The target is the HTH APSES-type domain of cell pattern formation-associated protein stuA from Emericella nidulans.

Target sequence: RVTATLWEDEGSLCYQVEAKGVCVARREDNGMINGTKLLNVAGMTRGRRDGILKSEKVRNVVKIGPMHLKGVWIPFDRALEFANKEKITDLLYPLFVQHISNLLYHP

Starting nanobody (VHH) binder, numbered sequentially along its chain: QWQLVESGGGLVQAGGSLRLSCTASGFTVSSAAMGWYRQTAGNEREWVAFITIDGIIYYADSVKGRFTISRDNAKNTVYLQMNSLKPEDTAVYYCAAAGYYQPERSWGQGTPVTVSS

Here is the predicted structure of the unmutated complex.
């Protein structure tokens, strides 16, 4: 259920889970989570999602690369707060586990 | 405040070896994602090797089999052992660290490496 991608451009490992057909990733090195994909799981309209993410004080915009890595990345604690507010934390639960590498599914 | 100091760079002939050191202060290297990057003039910084927080090691294809990253937790230091050096390894080498309480990467000042033919 948890898979990993080597993000060569950044020199980091990403872990990801799929919920409601959306792949949501977490960077291993700093715990940042793709907020664009997270809020898509919540079913937000594009306008509301983009407005929320634009107001984030700490964010990193990724425009190039694999589709599930593109988007607005936000800190781990902020992503968890959004997941709790939108009541999607259980859908994404492995993403918020401290030692997510222990949950890796490998072929 | 997270601080990183690189050392061990210098001039070496092709085929030679160097060991780079990165000593950390303000945090414990065993609790951070640690990596080595390099940059040549006019190019973006490129990834060379990293250790995940859980201790898993990855190398760029261009250095696999020649470079080894390691940690010495007692000295709070990360190493890059560079063997079989080639002129294309010439760059300024940077150590970097990140973690959940330090989400932006912290960078050292860099240590220059020149490999002559």
């Amino acid at each position: 259920r948890v898979t990993a991608t080597l993000w060569e451009d950044e020199g980091s490992l990403c872990y990801q889970v799929e919920a409601k057909g959306v792949c949501v990733a977490r960077r291993e090195d700093n715990g940042m989570i793709n907020g664009t994909k997270l809020l898509n799981v919540a079913g937000m309209t594009r306008g509301r999602r983009d407005g929320i993410l634009k107001s984030e004080k700490v964010r990193n915009v990724v425009k190039i690369g694999p589709m599930h890595l593109k988007g607005v990345w936000i800190p781990f604690d902020r992503a968890l707060e959004f997941a709790n507010k939108e009541k999607i934390t259980d859908l994404l639960y492995p993403l918020f586990v401290q030692h997510i590498s222990n949950l890796l599914y490998h072929p | 405040q997270w601080q990183l100091v690189e050392s061990g760079g210098g001039l070496v002939q092709a085929g030679g070896s160097l060991r780079l050191s990165c000593t950390a202060s303000g945090f414990t290297v065993s609790s951070a994602a640690m990596g080595w990057y390099r940059q040549t003039a006019g190019n973006e910084r490129e990834w060379v090797a990293f250790i995940t927080i859980d201790g898993i090691i990855y190398y760029a294809d261009s250095v696999k089999g020649r470079f080894t990253i390691s940690r010495d937790n007692a000295k709070n230091t990360v190493y890059l052992q560079m063997n079989s050096l080639k002129p294309e390894d010439t760059a300024v080498y940077y150590c970097a660290a990140a973690g959940y309480y330090q989400p932006e990467r912290s960078w050292g000042q860099g240590t220059p490496v020149t490999v002559s033919s």

Every structure and effect described here is computed by a predictive model, and none is measured.

Variant 1 combines the binder edits p.Ala33Lys in CDR1 and p.Ala98Asn in CDR3. Predicted affinity is essentially unchanged. Both alanines rest against target Asp29, as do their replacements, and Lys33 adds a salt bridge to it and a hydrogen bond to the backbone of target Gly11. Elsewhere some hydrogen bonds form while others disappear, including that from binder Tyr100 to target Arg26. Gains and losses may cancel, and the starting design remains the baseline.

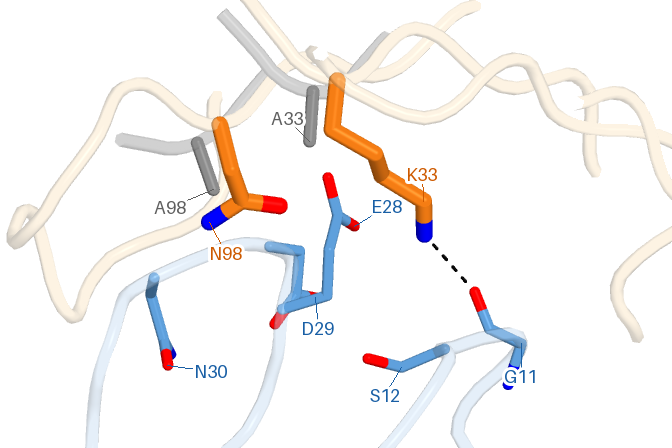
The edits p.Ala33Lys and p.Ala98Asn, with old side chains in gray, new ones in orange, and target Gly11, Ser12, Glu28, Asp29 and Asn30 in blue. Each close-up shows one of several predicted models, with close polar atoms joined by dashes; only those that persist from model to model count as bonds in the text.

Variant 2 carries p.Tyr100Phe in CDR3, which is predicted to impair binding severely. In the baseline, Tyr100 hydrogen-bonds to target Arg26 and lies against target Asn30, Gly31 and Phe76. Phenylalanine lacks only the hydroxyl, yet the binder can no longer be placed reliably. The polar tip of the ring appears to matter, although its bond to Arg26 is an incomplete explanation, since variant 1 loses that bond at no net cost.

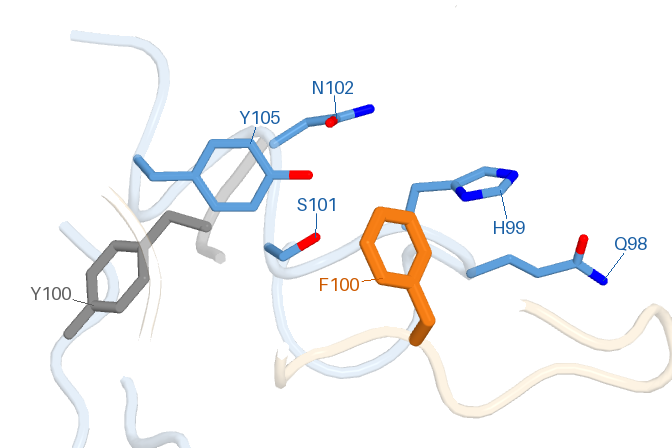
The edit p.Tyr100Phe, with the baseline superposed on the variant and target Gln98, His99, Ser101, Asn102 and Tyr105 drawn.

Variant 3 pairs p.Tyr58Phe in CDR2 with p.Tyr101Gly in CDR3. Together they are predicted to stabilize the complex slightly. Phe58 keeps the tyrosine's contacts with target Leu6 and Leu13. Binder Tyr101 has no consistent partner, and the glycine only grazes target Asn30; nearby, binder Pro103 gives up a backbone hydrogen bond to Asn30 and meets target Val58. Glycine may let the loop settle differently, but this comparison cannot separate the edits. Both enter the baseline.

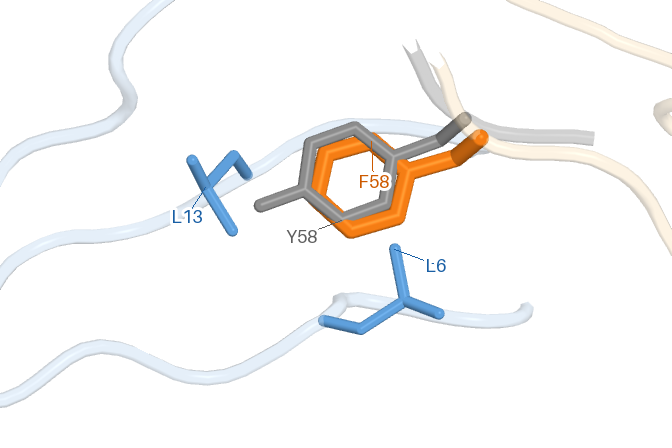
The edit p.Tyr58Phe beside target Leu6 and Leu13.

Variant 4 introduces p.Asp54Thr in CDR2 and p.Arg105Glu in CDR3, and predicted affinity is far lower. Baseline Asp54 hydrogen-bonds to target Ser101, though it sits near the like-charged target Glu28. Binder Arg105 forms salt bridges with target Glu10 and Asp29 and hydrogen bonds to the backbone of target Glu10 and Gly11. The variant has no dependable bound arrangement. A carboxylate among these acidic residues would plausibly be repelled, but the edit at position 54 may also contribute. Neither is kept.

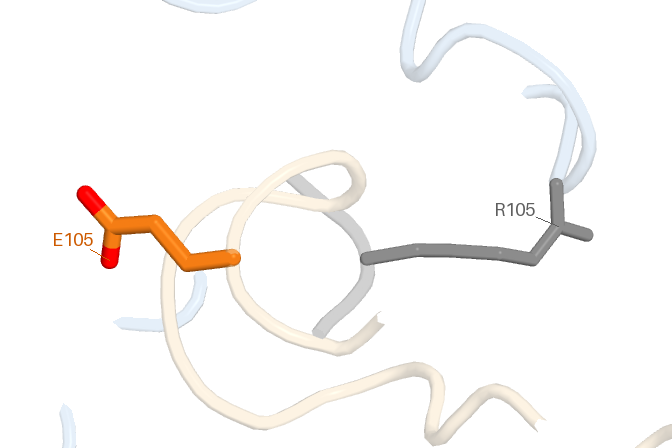
The edit p.Arg105Glu, with the baseline superposed on the variant and no target residue near enough to draw.

Variant 5, p.Ile53Tyr in CDR2, is predicted to destabilize the complex greatly. Ile53 lies against target Glu28 and Asp29, and its backbone hydrogen-bonds to Glu28. With tyrosine, the binder's position becomes uncertain. The long aromatic side chain may not fit beside this target loop, and isoleucine stays.

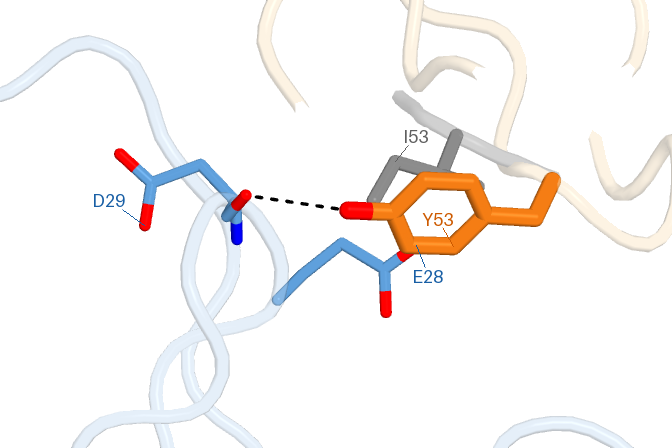
The edit p.Ile53Tyr with target Glu28 and Asp29.

Variant 6 joins p.Phe50Asn in CDR2 to p.Ala98Lys in CDR3. The pair is predicted to impair binding severely and is discarded. Phe50 covers target Leu6, Gly11 and Ser12, while Ala98 sits against target Asp29. One edit removes a broad nonpolar surface, and the other puts a long charged chain in place of a methyl group. No trustworthy model of the complex results, and this variant alone cannot show which change is responsible.

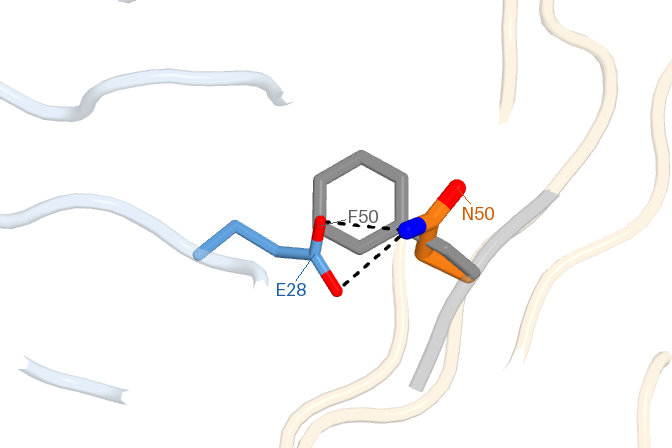
The edit p.Phe50Asn and target Glu28, with the baseline overlaid on the variant.

Variant 7 makes the CDR3 edit p.Tyr100Pro. Predicted affinity is much lower, so tyrosine is retained. Proline cannot reproduce the tyrosine's hydrogen bond to target Arg26 or lay an aromatic ring over target Asn30 and Gly31, and it also constrains the backbone. Any of these differences could explain why the binder finds no well-defined position.

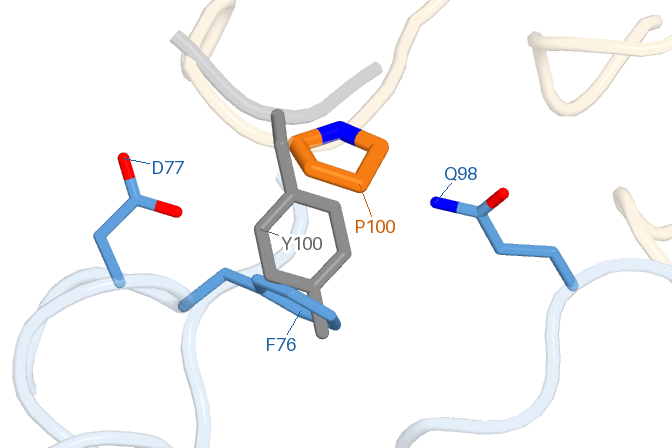
The edit p.Tyr100Pro and target Phe76, Asp77 and Gln98, with the baseline overlaid on the variant.

Variant 8 restores the original CDR2 residue through p.Phe58Tyr, leaving predicted affinity about the same. Either ring contacts target Leu6 and Leu13. Elsewhere, binder Tyr100 switches its hydrogen bond from target Arg26 to Asp77, and binder Gly101 gains a backbone hydrogen bond with target Asn30. The hydroxyl at position 58 seems unimportant, which suggests that the small gain in variant 3 owes more to Gly101. The baseline keeps Phe58.

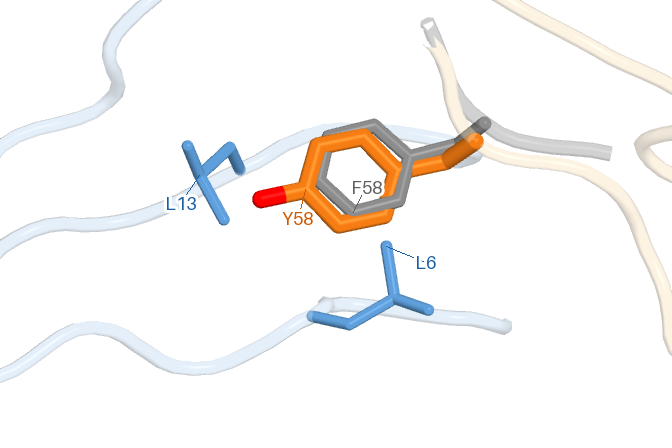
The edit p.Phe58Tyr beside target Leu6 and Leu13.

Variant 9 carries p.Phe58Lys at the same position and is predicted to improve binding. Lysine still touches target Leu6 but leaves target Leu13, which binder Phe50 and Ile56 now cover. Binder Ile53 no longer rests against target Glu28 and Asp29. Lysine's methylene groups can supply some nonpolar contact, and its charge may suit a site rich in acidic residues. It forms no salt bridge, however, so the contacts explain the gain only in part. Lys58 joins the baseline.

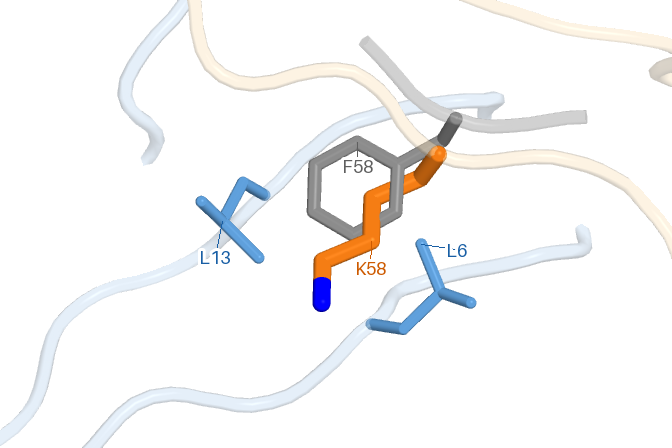
The edit p.Phe58Lys beside target Leu6 and Leu13.

Variant 10 combines p.Phe50Ser in CDR2 with p.Gly99Leu in CDR3. Predicted affinity is lower, and the baseline stands. Serine trades the ring's contacts with target Leu6, Gly11, Ser12 and Leu13 for a hydrogen bond to the Gly11 backbone, while binder Arg105 loses its own bond there. Leu99, like glycine, only brushes target Asp29 and Asn30. The cost could come from the very small side chain at position 50, reduced loop flexibility at position 99, or both.

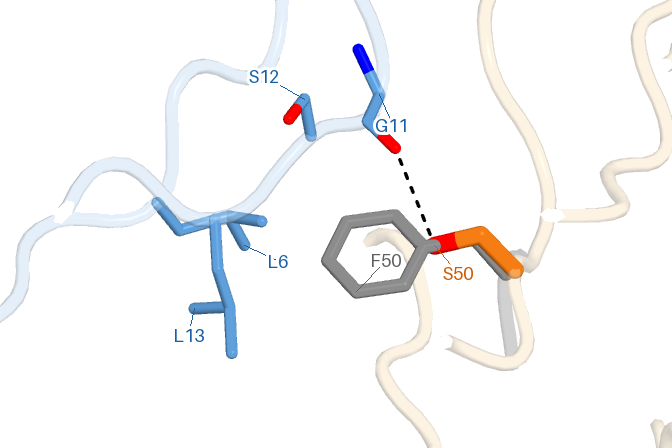
The edit p.Phe50Ser with target Leu6, Gly11, Ser12 and Leu13.

Variant 11 has the single edit p.Phe50Thr, which is predicted to have little effect on binding. Like serine, threonine replaces the ring's contacts with a hydrogen bond to the backbone of target Gly11, and binder Arg105 again loses its bond to that residue. An aromatic ring is thus dispensable here. The loss in variant 10 may instead reflect Leu99 or the methyl group that serine lacks. Phe50 remains in the baseline.

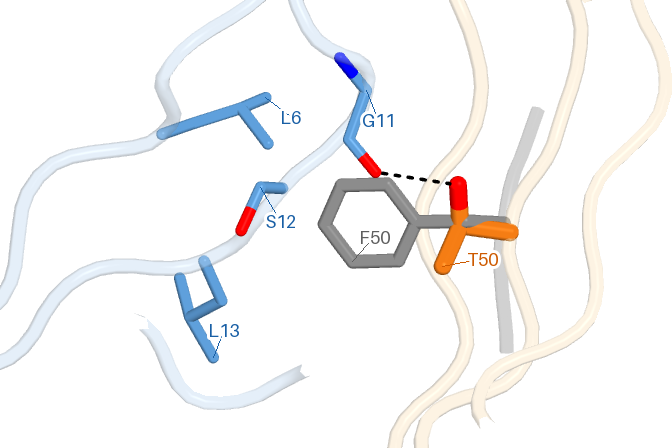
The edit p.Phe50Thr with target Leu6, Gly11, Ser12 and Leu13.

Variant 12 alters CDR3 with p.Gly101Thr and p.Pro103Ile. These edits are predicted to destabilize the complex greatly. In the baseline, Gly101 makes a backbone-to-backbone hydrogen bond with target Asn30, and Pro103 touches target Val58; the variant cannot be positioned with confidence. Glycine permits unusual backbone angles and proline restricts them, so substituting beta-branched residues may reshape the loop. The individual effects are unresolved, and neither edit is kept.

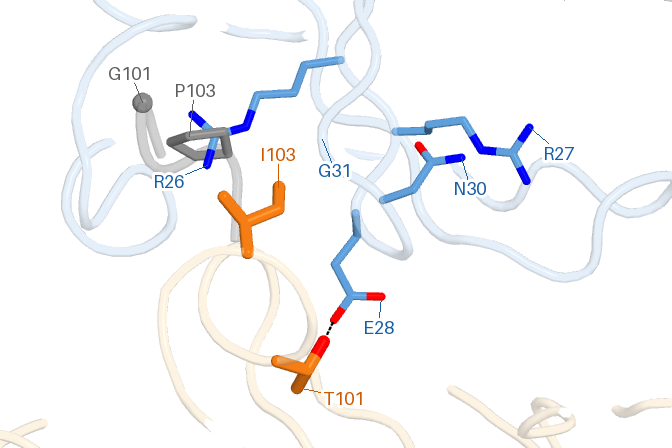
The edits p.Gly101Thr and p.Pro103Ile, with the baseline superposed on the variant and target Arg26, Arg27, Glu28, Asn30 and Gly31 drawn.

Variant 13 brings together p.Ala33Lys in CDR1 and p.Arg105Thr in CDR3, a pair predicted to impair binding. Lys33 again forms a salt bridge with target Asp29 and a hydrogen bond to the backbone of target Gly11. Thr105 has no lasting contact, so the arginine's network with target Glu10, Gly11 and Asp29 is gone. Because Lys33 is tolerated in variant 1, losing the arginine is the likelier cause, although neither edit is tested alone. The baseline is unchanged.

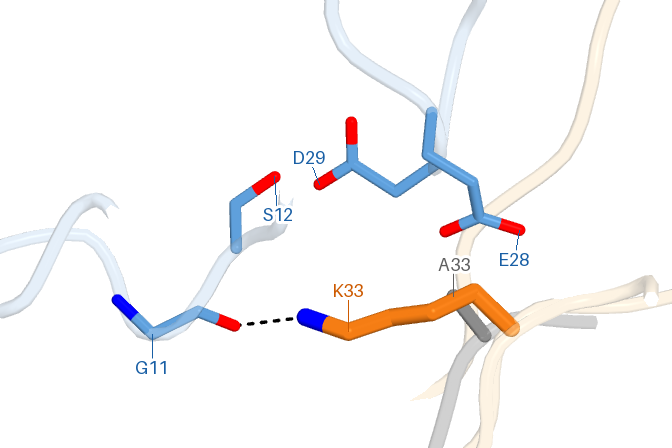
The edit p.Ala33Lys with target Gly11, Ser12, Glu28 and Asp29.

Variant 14 introduces p.Ala33Thr in CDR1, and predicted affinity is higher. Threonine preserves the alanine's contact with target Asp29 and adds a hydrogen bond to target Glu28. Binder Arg105 also gains a hydrogen bond, to target Ser12. A hydroxyl at position 33 seems to suit this polar surface, adding an interaction without sacrificing the existing one. Thr33 is carried into the baseline.

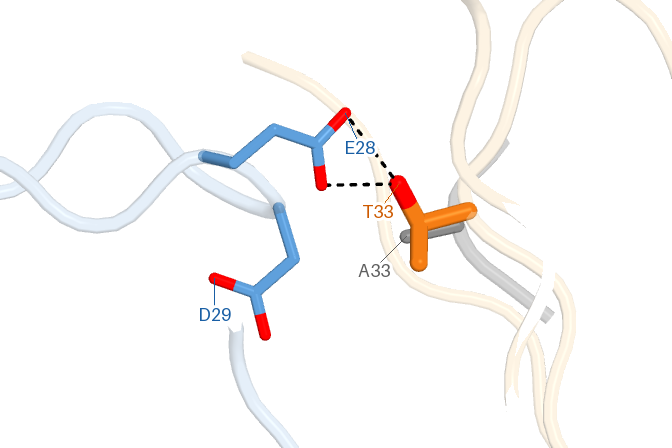
The edit p.Ala33Thr beside target Glu28 and Asp29.

Variant 15 changes that residue again, with p.Thr33Tyr. Predicted affinity holds roughly level. Tyrosine keeps the contact with target Asp29, but in place of the bond to target Glu28 it lies against target Gly11 and hydrogen-bonds to its backbone. Binder Tyr37 also bonds to that backbone, while binder Arg105 loses its bond to target Ser12. Hydroxyl-bearing side chains of quite different size apparently serve similarly through different partners. Threonine stays.

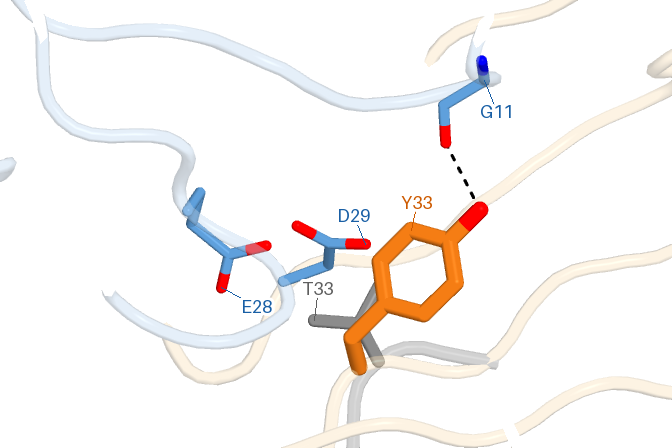
The edit p.Thr33Tyr with target Gly11, Glu28 and Asp29.

Variant 16, p.Gln102His in CDR3, is predicted to destabilize the complex and is not adopted. Both glutamine and histidine make only marginal contact with target Asn30. Binder Arg105 loses its hydrogen bond to target Ser12, but binder Tyr37, Asp54 and Gly99 gain hydrogen bonds to the target. The contacts do not account for this result.

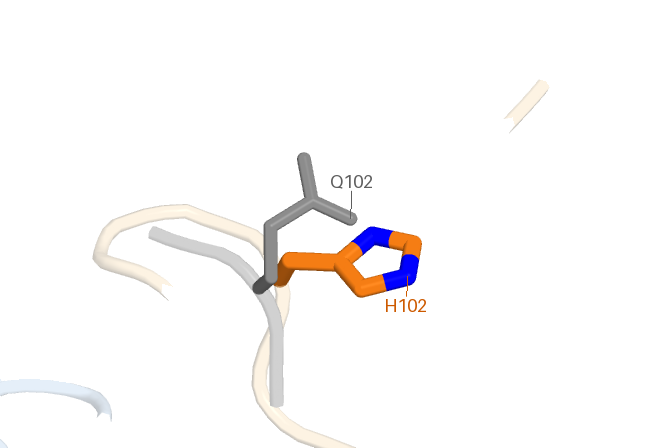
The edit p.Gln102His, with no target residue near enough to draw.

Variant 17 makes the CDR3 edit p.Ala98Lys on its own. Predicted affinity is far lower, and alanine is retained. Ala98 touches target Asp29, so a salt bridge might seem within reach, yet with lysine no reliable bound structure emerges. Space is probably limiting: the shorter asparagine is accommodated in variant 1. Lys98 could therefore be enough to explain variant 6, which leaves the effect of binder Asn50 unknown.

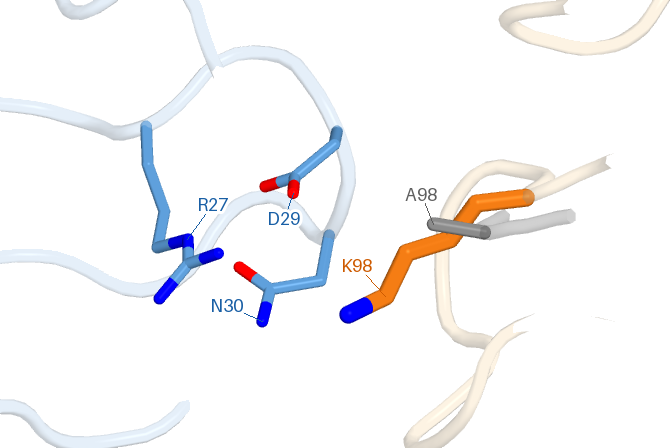
The edit p.Ala98Lys with target Arg27, Asp29 and Asn30.

Variant 18 carries p.Thr52Lys in CDR2, which is predicted to impair binding severely. Thr52 sits against target Glu28, and with lysine in its place the binder's orientation is poorly defined. As at position 98, a neighboring acidic residue does not guarantee that a positive charge helps, perhaps because the longer chain has no room. The baseline keeps threonine.

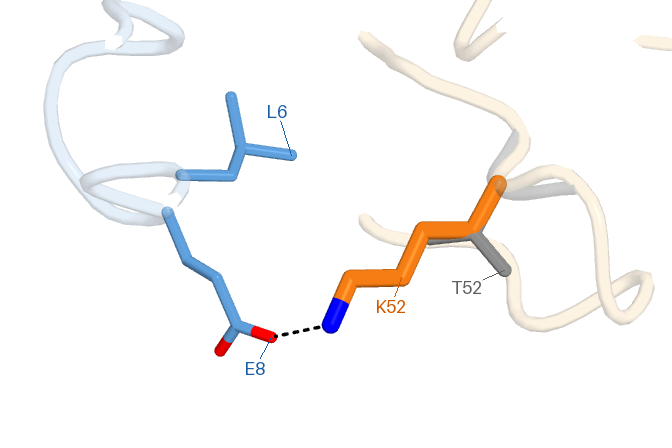
The edit p.Thr52Lys and target Leu6 and Glu8, with the baseline overlaid on the variant.

The best design overall is variant 14, which differs from the start by p.Ala33Thr, p.Tyr58Lys and p.Tyr101Gly. Its predicted affinity is far higher than that of the starting nanobody, and its interface is modelled with moderate confidence.

Final sequence: QWQLVESGGGLVQAGGSLRLSCTASGFTVSSATMGWYRQTAGNEREWVAFITIDGIIKYADSVKGRFTISRDNAKNTVYLQMNSLKPEDTAVYYCAAAGYGQPERSWGQGTPVTVSS

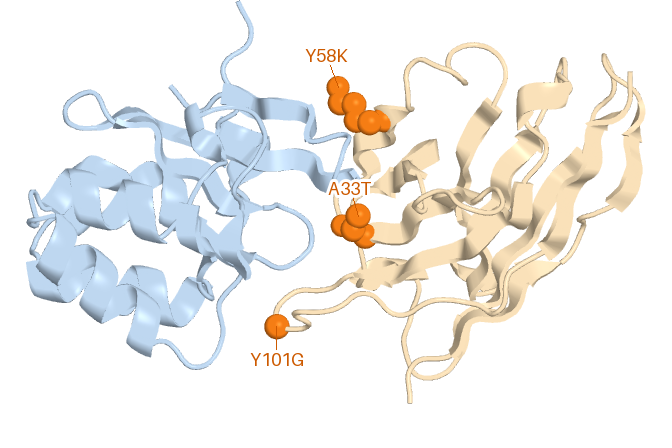
The whole final complex, with the target in pale blue, the binder in pale orange, and side chains that differ from the start as orange spheres.

The predictions favor a binder that meets the target's acidic loops with well-placed polar groups. Binder Arg105 forms a salt bridge with target Asp29 and hydrogen-bonds to target Ser12 and the backbone of Glu10 and Gly11. Binder position 33 does best with a hydroxyl-bearing residue, threonine or tyrosine. In CDR3, the predictions favor Tyr100, which lies against target Gly31 and Phe76, followed by glycine, glutamine and proline at binder positions 101 to 103.

Target Leu6 and Leu13 offer a nonpolar patch, covered by binder Trp47, Phe50, Ile56 and Lys58. Not all of this cover needs to be aromatic: threonine is tolerated at position 50, and lysine is preferred to phenylalanine at 58. Beside target Glu28 and Asp29, the predictions favor compact residues such as binder Thr52 and Ala98. They argue against lysine at either of those positions, tyrosine at 53, phenylalanine or proline at 100, and histidine at 102. On the less direct evidence of paired edits, they also discourage removing binder Arg105 or replacing Gly101 and Pro103 together.